# Substitutions in an antibody Fv against an RCK N-terminal domain-containing protein

The target was an RCK N-terminal domain-containing protein from Marinomonas.

Target sequence: MNWLRKIGEQWFLKSKSLPKIIIVGIDTHCYQLAQTLIEHKDAEVVAFIDDEPWTNRTELLGAKVHYPSDMAALVTRKQVRLIIDFDTSEQVPESIQQELQSLPVEQIVLSHAMPQPLTCWRTQILEQLK

Starting Fv, numbered sequentially along each chain: VH: QVQLQESGPGLVKPSETLSLTCTVSGFDIGLGKWHWVRQAPGKGLEWLGVILGIGLRNYNTPFTSRLTISVDTSKNQFSLKLSSVTAADTAVYYCARYEELPLAHWGQGTLVTVSS VL: EIVLTQSPDFQSVTPKEKVTITCRASQSVSNKLHWYQQKPDQSPKLLIKHASTLESGIPSRFSGSGSGTDFTLTINSLEAEDAATYYCQQTYSDLRTFGQGTKLEIK

Folding the sequences together gives this model.
């Protein structure tokens, strides 16, 4: 049973050191992407971003929905490595974008115009997290 | 081009359930926020509620006990059910798509009459 | 609930004149106020979003201004096709609300 012990140790170490991410949006693709990343243990989703007041009282896949104005505080407090946004999104105002540029966090902008987008998106995110 | 079309019975008896479907074409329903709005004859617009493709929903306060909004992503449709209707629920019912907070795309509207 | 009060309820207007419609919110809605036009037997049509941003395809004679509680829709040179009912809407709170409407008719 040595291989089961090694799998367990690798799983524990991966879980303990997962990079923290923010996902901008709460549409079906954002949800599916978060679910994929969580299931593969690629990252810890610390927040989803949406600008509507009524969504900010919800929790998706163990992470709360926050306003764009909360992003800088989340990045700092949680040591977020990557912000994932989409090319069709206008959720994050320019003033917040400028604030984020002064922080040690990276941002990736994904496209919906891809074949098999979940697979392609995951690959791009993993490359960015290296 | 995004197009929305309401469908369902135009006549509903009092105390029964009003049921409407909005068919969406030209856009993936999973990516939008989908609204129902109604307008009683000669009256103003009344917001009923919203649903997201992931199933999150929010209803206007007077309707929280009677209203159910649902989404069927496989059919690219979302629906409205309003239970225990009265003559006060007679209205034109619109489905609408939300872009960046305001309602930019509307269906043509369907009149539902509540009468014996 | 945020109440939106439009003024006037009704106005009979002459073509080529400037028309001003106001919307007052019972509490601040920041810039989360939008204007719609509805012609008889038609769906509402978005004119202005976020208080002052003209929607694509809307004639430049329409403009919006204001912030917080006091908002204005202006039609600079009224055309006959502008005869309609106009609604403001706020999206600041959890619950969307519309103003009661302002009906414009041509003299």
């Amino acid at each position: 049973m040595n291989w089961l012990r090694k799998i367990g140790e690798q799983w524990f170490l991966k879980s303990k050191s997962l990079p923290k991410i923010i996902i901008v949006g709460i549409d079906t693709h954002c949800y599916q992407l978060a679910q994929t990343l969580i299931e593969h243990k690629d990252a810890e989703v610390v927040a989803f971003i949406d600008d509507e007041p009524w969504t900010n009282r919800t929790e998706l896949l163990g992470a709360k929905v926050h306003y764009p104005s909360d992003m800088a505080a989340l990045v700092t407090r949680k040591q977020v490595r990557l912000i994932i946004d989409f090319d069709t999104s206008e959720q994050v105002p320019e003033s917040i974008q400028q604030e984020l540029q002064s922080l040690p966090v990276e941002q990736i902008v994904l496209s919906h115009a891809m074949p098999q987008p979940l697979t392609c998106w995951r690959t791009q995110i993993l490359e960015q997290l290296k | 081009q995004v197009q929305l079309q309401e469908s369902g019975p135009g006549l509903v008896k009092p105390s029964e359930t009003l049921s409407l479907t909005c068919t969406v074409s030209g856009f993936d329903i999973g990516l939008g926020k989908w609204h129902w709005v109604r307008q009683a004859p000669g009256k103003g617009l009344e917001w009923l509620g919203v649903i997201l493709g992931i199933g999150l929903r929010n209803y206007n306060t007077p309707f929280t006990s009677r209203l159910t909004i649902s989404v069927d992503t496989s059919k690219n449709q979302f629906s409205l059910k309003l239970s225990s209707v009265t003559a006060a629920d007679t209205a034109v019912y619109y489905c609408a798509r939300y872009e960046e907070l305001p309602l930019a795309h509307w269906g043509q509207g369907t009149l539902v009459t509540v009468s014996s | 609930e945020i109440v939106l009060t439009q003024s006037p309820d009704f106005q009979s207007v002459t073509p080529k004149e400037k028309v001003t419609i106001t919307c007052r919110a019972s509490q601040s809605v920041s810039n989360k106020l939008h204007w719609y036009q509805q012609k008889p037997d038609q769906s509402p049509k978005l004119l202005i979003k976020h208080a002052s941003t003209l929607e694509s395809g809307i004639p430049s004679r329409f403009s919006g201004s204001g912030s917080g509680t006091d908002f204005t829709l202006t039609i600079n040179s009224l055309e006959a096709e502008d005869a309609a009912t106009y609604y403001c809407q706020q999206t600041y709170s959890d619950l969307r609300t519309f103003g009661q409407g302002t009906k414009l008719e041509i003299k």

All structures and binding outcomes here were predicted by computation, not measured.

## Trial 1: Light-chain R96S

Against the parent sequence, the best design so far, light-chain R96S was predicted to leave the Fv a far poorer binder. The arginine had formed a salt bridge with target E52, and the serine variant could not be placed reliably on the target. A short, neutral side chain probably could not replace that charge pairing. The arginine stayed.

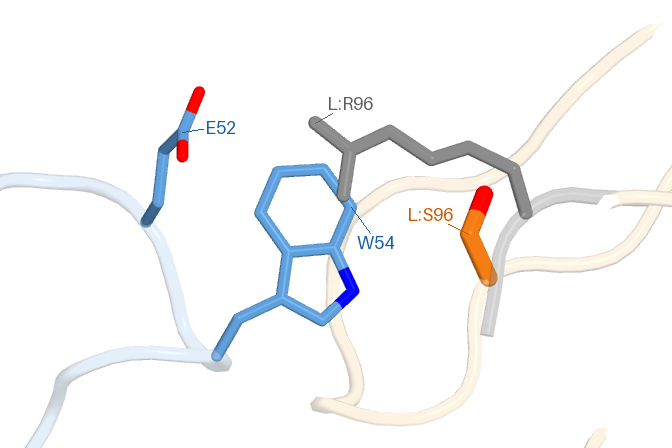
Light-chain R96S, with the old side chain in gray, the new one in orange and target E52 and W54 in blue. Throughout, dashed lines are the polar contacts of just the one model drawn; the discussion ignores those that don't recur across predictions.

## Trial 2: Light-chain D94P

In the prediction, the light-chain D94P variant seemed to bind more strongly than the parent sequence. Aspartate had packed against target W54, hydrogen-bonded to its backbone and formed a salt bridge with target R57. Proline gave up the polar contacts and rested against target P53 and W54. It may have helped by removing a negative charge near the target's acidic D50–E52 stretch. D94P was carried forward.

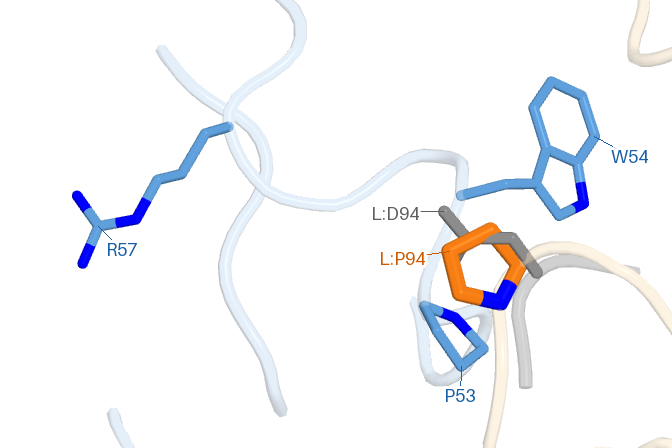
Light-chain D94P beside target P53, W54 and R57.

## Trial 3: Heavy-chain I54Q

Heavy-chain I54Q made for a far worse predicted binder than the parent sequence. Isoleucine had nestled among target I26, T28, Y31 and L60, whereas glutamine yielded no dependable model of the complex. This largely hydrophobic patch probably suited a polar amide poorly, and the substitution was dropped.

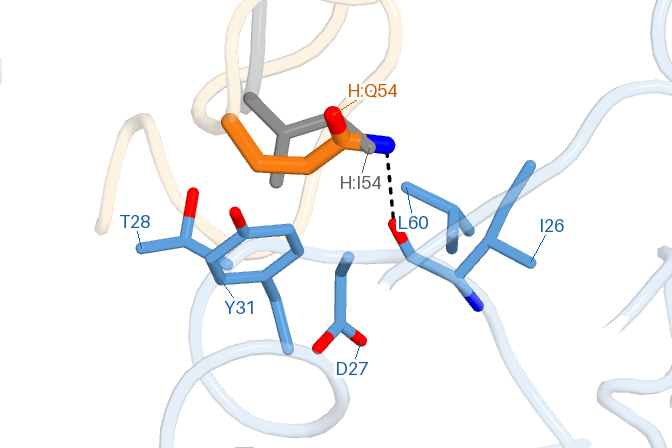
Heavy-chain I54Q with target I26, D27, T28, Y31 and L60.

## Trial 4: Heavy-chain D28N

Given heavy-chain D28N, the Fv was expected to bind far worse than the parent sequence. Both residues only grazed target H29, and a like-charge approach between heavy-chain E100 and target E90 disappeared. These contacts did not explain the loss. The aspartate was retained.

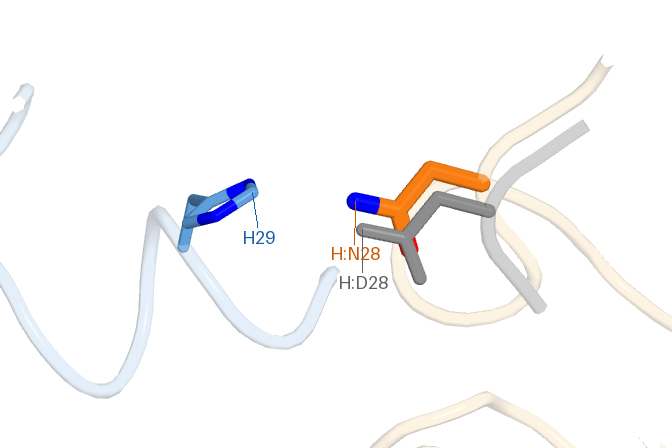
Heavy-chain D28N near target H29.

## Trial 5: Heavy-chain L101R and light-chain Y92A

Following heavy-chain L101R and light-chain Y92A, the complex showed improved predicted binding over the parent sequence. The leucine had packed against target D51 and E52, while the arginine found no consistent partner in this model. Light-chain position 92 only brushed target P53 before and after, and heavy-chain Y98 lost a hydrogen bond to target D51. The contacts left the gain unexplained, and neither substitution could be credited alone. Both were carried forward.

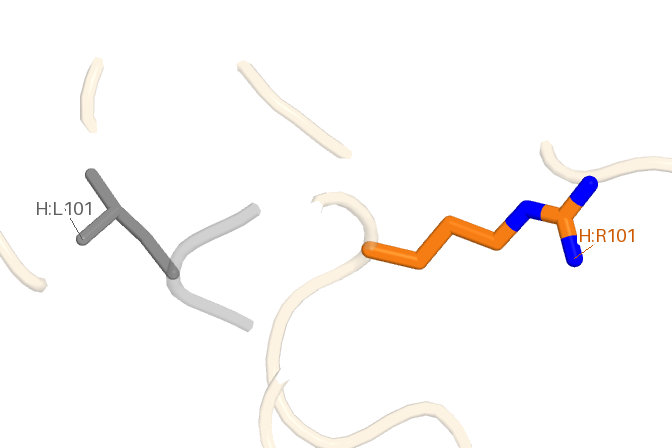
Heavy-chain L101R, with the old binder laid onto the new pose and no target residue close enough to draw.

## Trial 6: Heavy-chain L52I

Against the parent sequence, heavy-chain L52I was predicted to leave the Fv a poorer binder. Both isomers lay against target I26 and W54, but nearby heavy-chain I54 lost its packing with target I26 and T28. Branching closer to the backbone may have displaced that neighbor. The leucine stayed.

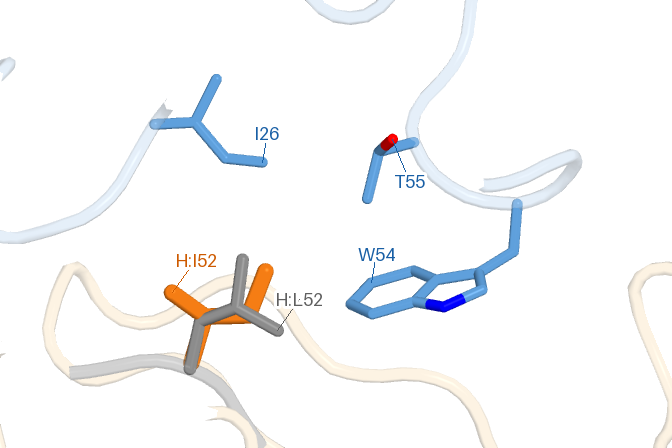
Heavy-chain L52I with target I26, W54 and T55.

## Trial 7: Light-chain R96P

As modelled, the light-chain R96P variant seemed to bind far less strongly than the parent sequence. The salt bridge to target E52 vanished, and proline made no lasting contact of its own. As with serine, losing the long, positive side chain was the likely cause. The substitution was discarded.

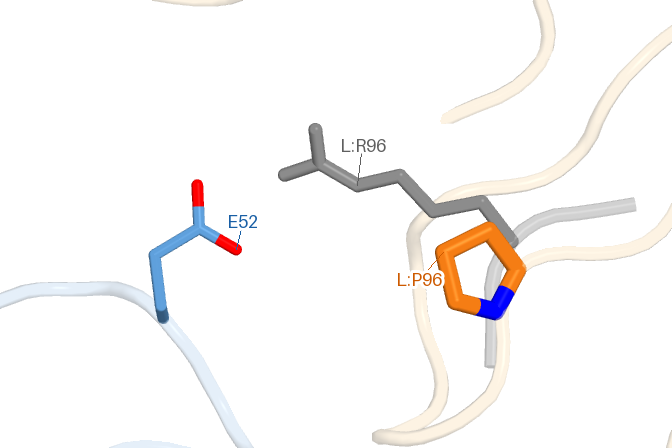
Light-chain R96P beside target E52.

## Trial 8: Heavy-chain Y98N

Heavy-chain Y98N made for a better predicted binder than the parent sequence. The tyrosine, in CDR-H3, had only skimmed target E52, whereas asparagine hydrogen-bonded to it. The compact amide was probably better placed to donate a hydrogen bond to this acidic residue. Y98N joined the parent sequence.

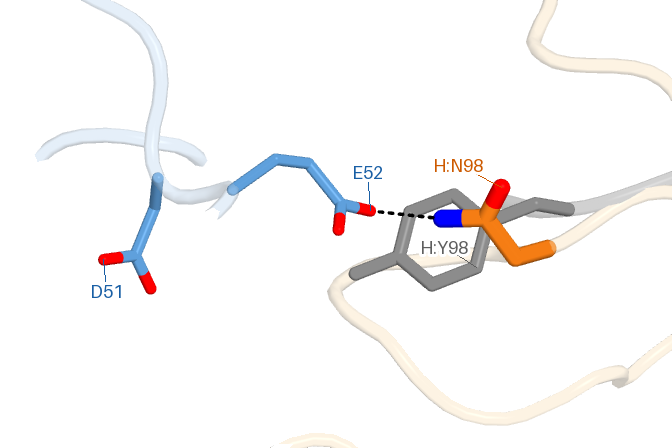
Heavy-chain Y98N with target D51 and E52.

## Trial 9: Heavy-chain N58Y

Given heavy-chain N58Y, the Fv was expected to bind about as well as the parent sequence. Both side chains leaned on target W54, and the larger ring found no additional partner, so its bulk apparently added little. The asparagine was retained.

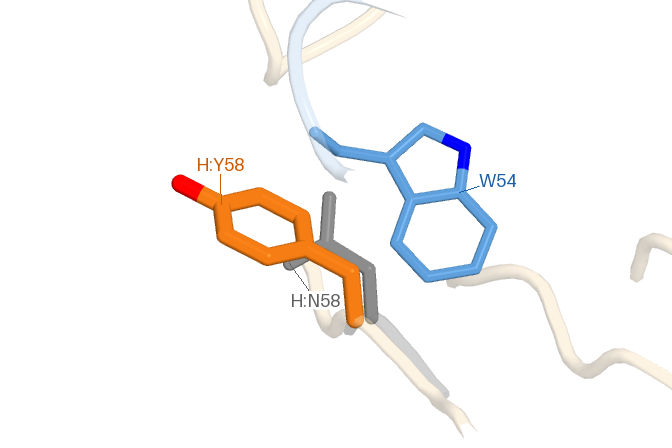
Heavy-chain N58Y beside target W54.

## Trial 10: Light-chain P94S

Following light-chain P94S, predicted binding was essentially unchanged from the parent sequence. Serine kept the packing with target W54 but lost that with P53. This suggested that the earlier gain here owed more to removing aspartate than to adding the proline ring. Proline remained in place.

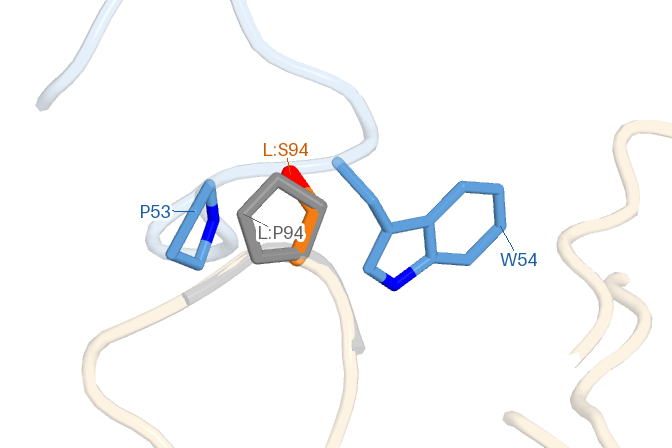
Light-chain P94S with target P53 and W54.

## Trial 11: Heavy-chain G30Y

Against the parent sequence, heavy-chain G30Y was predicted to leave the Fv a poorer binder. The glycine backbone had made two hydrogen bonds to target T28. Tyrosine kept only the backbone-to-backbone bond while packing against target T28 and H29, and heavy-chain E99 came close to the similarly charged target E90. The new packing probably did not repay the lost bond and added repulsion. Glycine stayed.

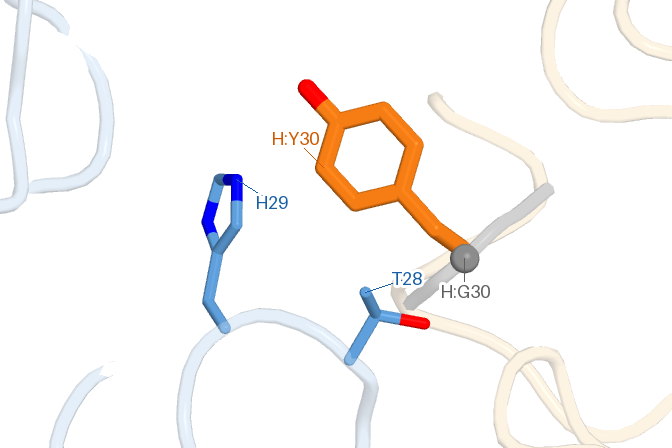
Heavy-chain G30Y beside target T28 and H29.

## Trial 12: Heavy-chain R101L

In the prediction, the heavy-chain R101L variant seemed to bind about as strongly as the parent sequence. By now the modelled arginine packed against target D51 and P53, forming a salt bridge with D51 and a hydrogen bond to its backbone. The restored leucine packed against target D51 and E52. Meanwhile, heavy-chain K33 gained a salt bridge to target D51 and heavy-chain I54 gained packing with target D27, perhaps in compensation. Arginine therefore appeared dispensable in this background, although it was kept.

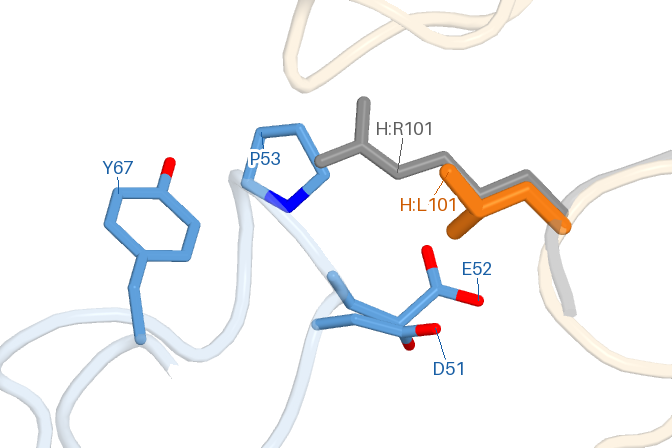
Heavy-chain R101L with target D51, E52, P53 and Y67.

## Trial 13: Heavy-chain I54T and R101K

Together, heavy-chain I54T and R101K made for a far worse predicted binder than the parent sequence. Threonine only grazed the patch that isoleucine had filled. Lysine kept the hydrogen bond to the target D51 backbone and packed against D51 and E52, but lacked arginine's salt bridge. Target E52 also lost its bonds to heavy-chain K33 and N98. The earlier glutamine result made position 54 the likelier cause, though neither substitution was tested alone. Both were dropped.

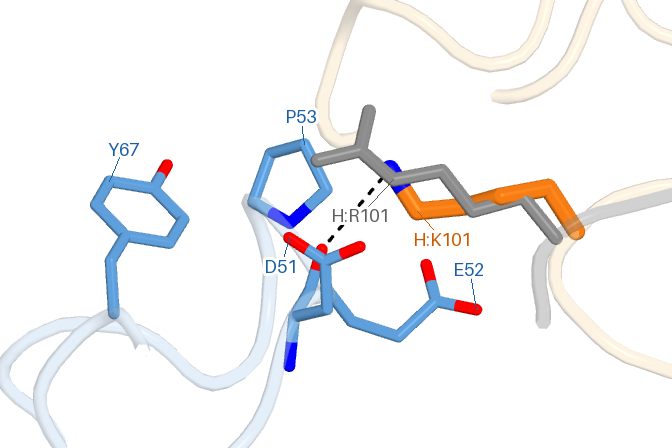
Heavy-chain R101K with target D51, E52, P53 and Y67.

## Trial 14: Heavy-chain N98D

Given heavy-chain N98D, the Fv was expected to bind worse than the parent sequence. The hydrogen bond to target E52 gave way to two neighboring negative charges. Heavy-chain K33 lost its salt bridge and packing with that glutamate, and heavy-chain R101 lost its packing with target D51. Since aspartate and asparagine are similar in size, charge was the probable cause. Asparagine stayed.

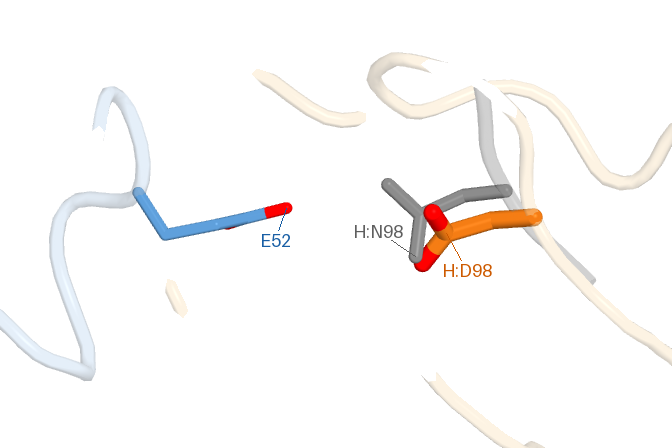
Heavy-chain N98D beside target E52.

## Trial 15: Heavy-chain R57I

Following heavy-chain R57I, the complex showed much the same predicted binding as with the parent sequence. Either residue made only glancing contact with target W54, which may be why so different a side chain was tolerated. The substitution was not adopted.

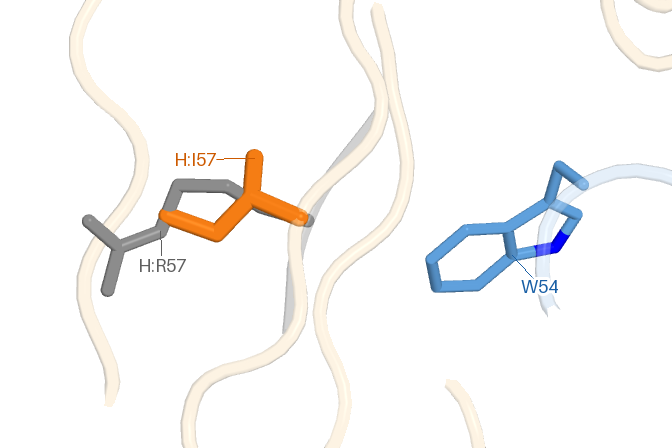
Heavy-chain R57I near target W54.

## Trial 16: Heavy-chain L31I

Against the parent sequence, heavy-chain L31I was predicted to leave binding about unchanged. Both isomers packed against target D27, H29 and H112, and the backbone of heavy-chain G32 gained a hydrogen bond to target D27. However, heavy-chain K33 and N98 lost their bonds to target E52, and heavy-chain I54 lost its packing with target I26. Either the new bond compensated or those contacts mattered less than earlier trials had suggested. Leucine was retained.

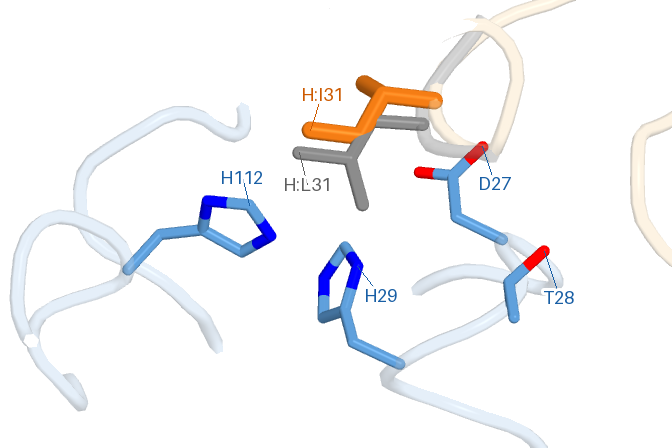
Heavy-chain L31I with target D27, T28, H29 and H112.

## The final design and what the predictions favored

The best design carried heavy-chain Y98N and L101R with light-chain Y92A and D94P. It was predicted to bind far better than the starting Fv, and its interface was modelled with confidence.

Final Fv: VH: QVQLQESGPGLVKPSETLSLTCTVSGFDIGLGKWHWVRQAPGKGLEWLGVILGIGLRNYNTPFTSRLTISVDTSKNQFSLKLSSVTAADTAVYYCARNEERPLAHWGQGTLVTVSS VL: EIVLTQSPDFQSVTPKEKVTITCRASQSVSNKLHWYQQKPDQSPKLLIKHASTLESGIPSRFSGSGSGTDFTLTINSLEAEDAATYYCQQTASPLRTFGQGTKLEIK

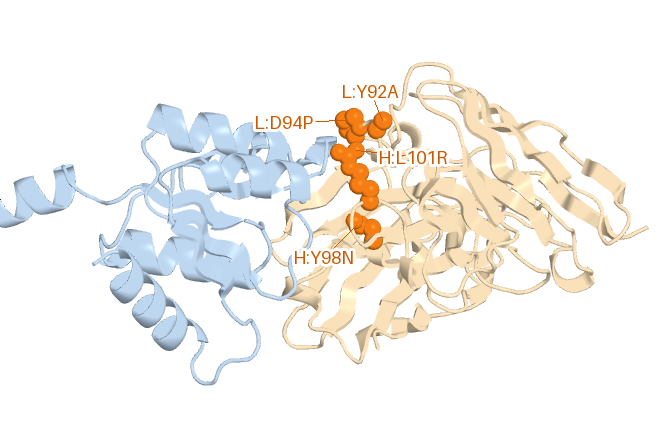
The whole final complex, with the target in pale blue, the binder in pale orange and side chains that differ from the start as orange spheres.

Opposite the target's acidic D50–E52 stretch, the predictions favored positive charges and neutral hydrogen-bond donors. Light-chain R96 was the clearest case, joined by heavy-chain N98 and the untested heavy-chain K33, while heavy-chain position 101 accepted arginine or leucine. Aspartate was disfavored at heavy-chain position 98 and at light-chain position 94, where a small, uncharged proline or serine sat against target W54.

On the target patch of I26, T28, Y31 and L60, the predictions favored hydrophobic isoleucine at heavy-chain position 54, supported by leucine rather than isoleucine at 52. Near target T28 and H29, they favored heavy-chain G30 for its backbone hydrogen bonds, leucine or isoleucine at 31 and, for unexplained reasons, aspartate at 28. The main things to avoid were polar residues at heavy-chain position 54, bulk at heavy-chain position 30, negative charge facing target E52, and the loss of light-chain R96 or heavy-chain D28.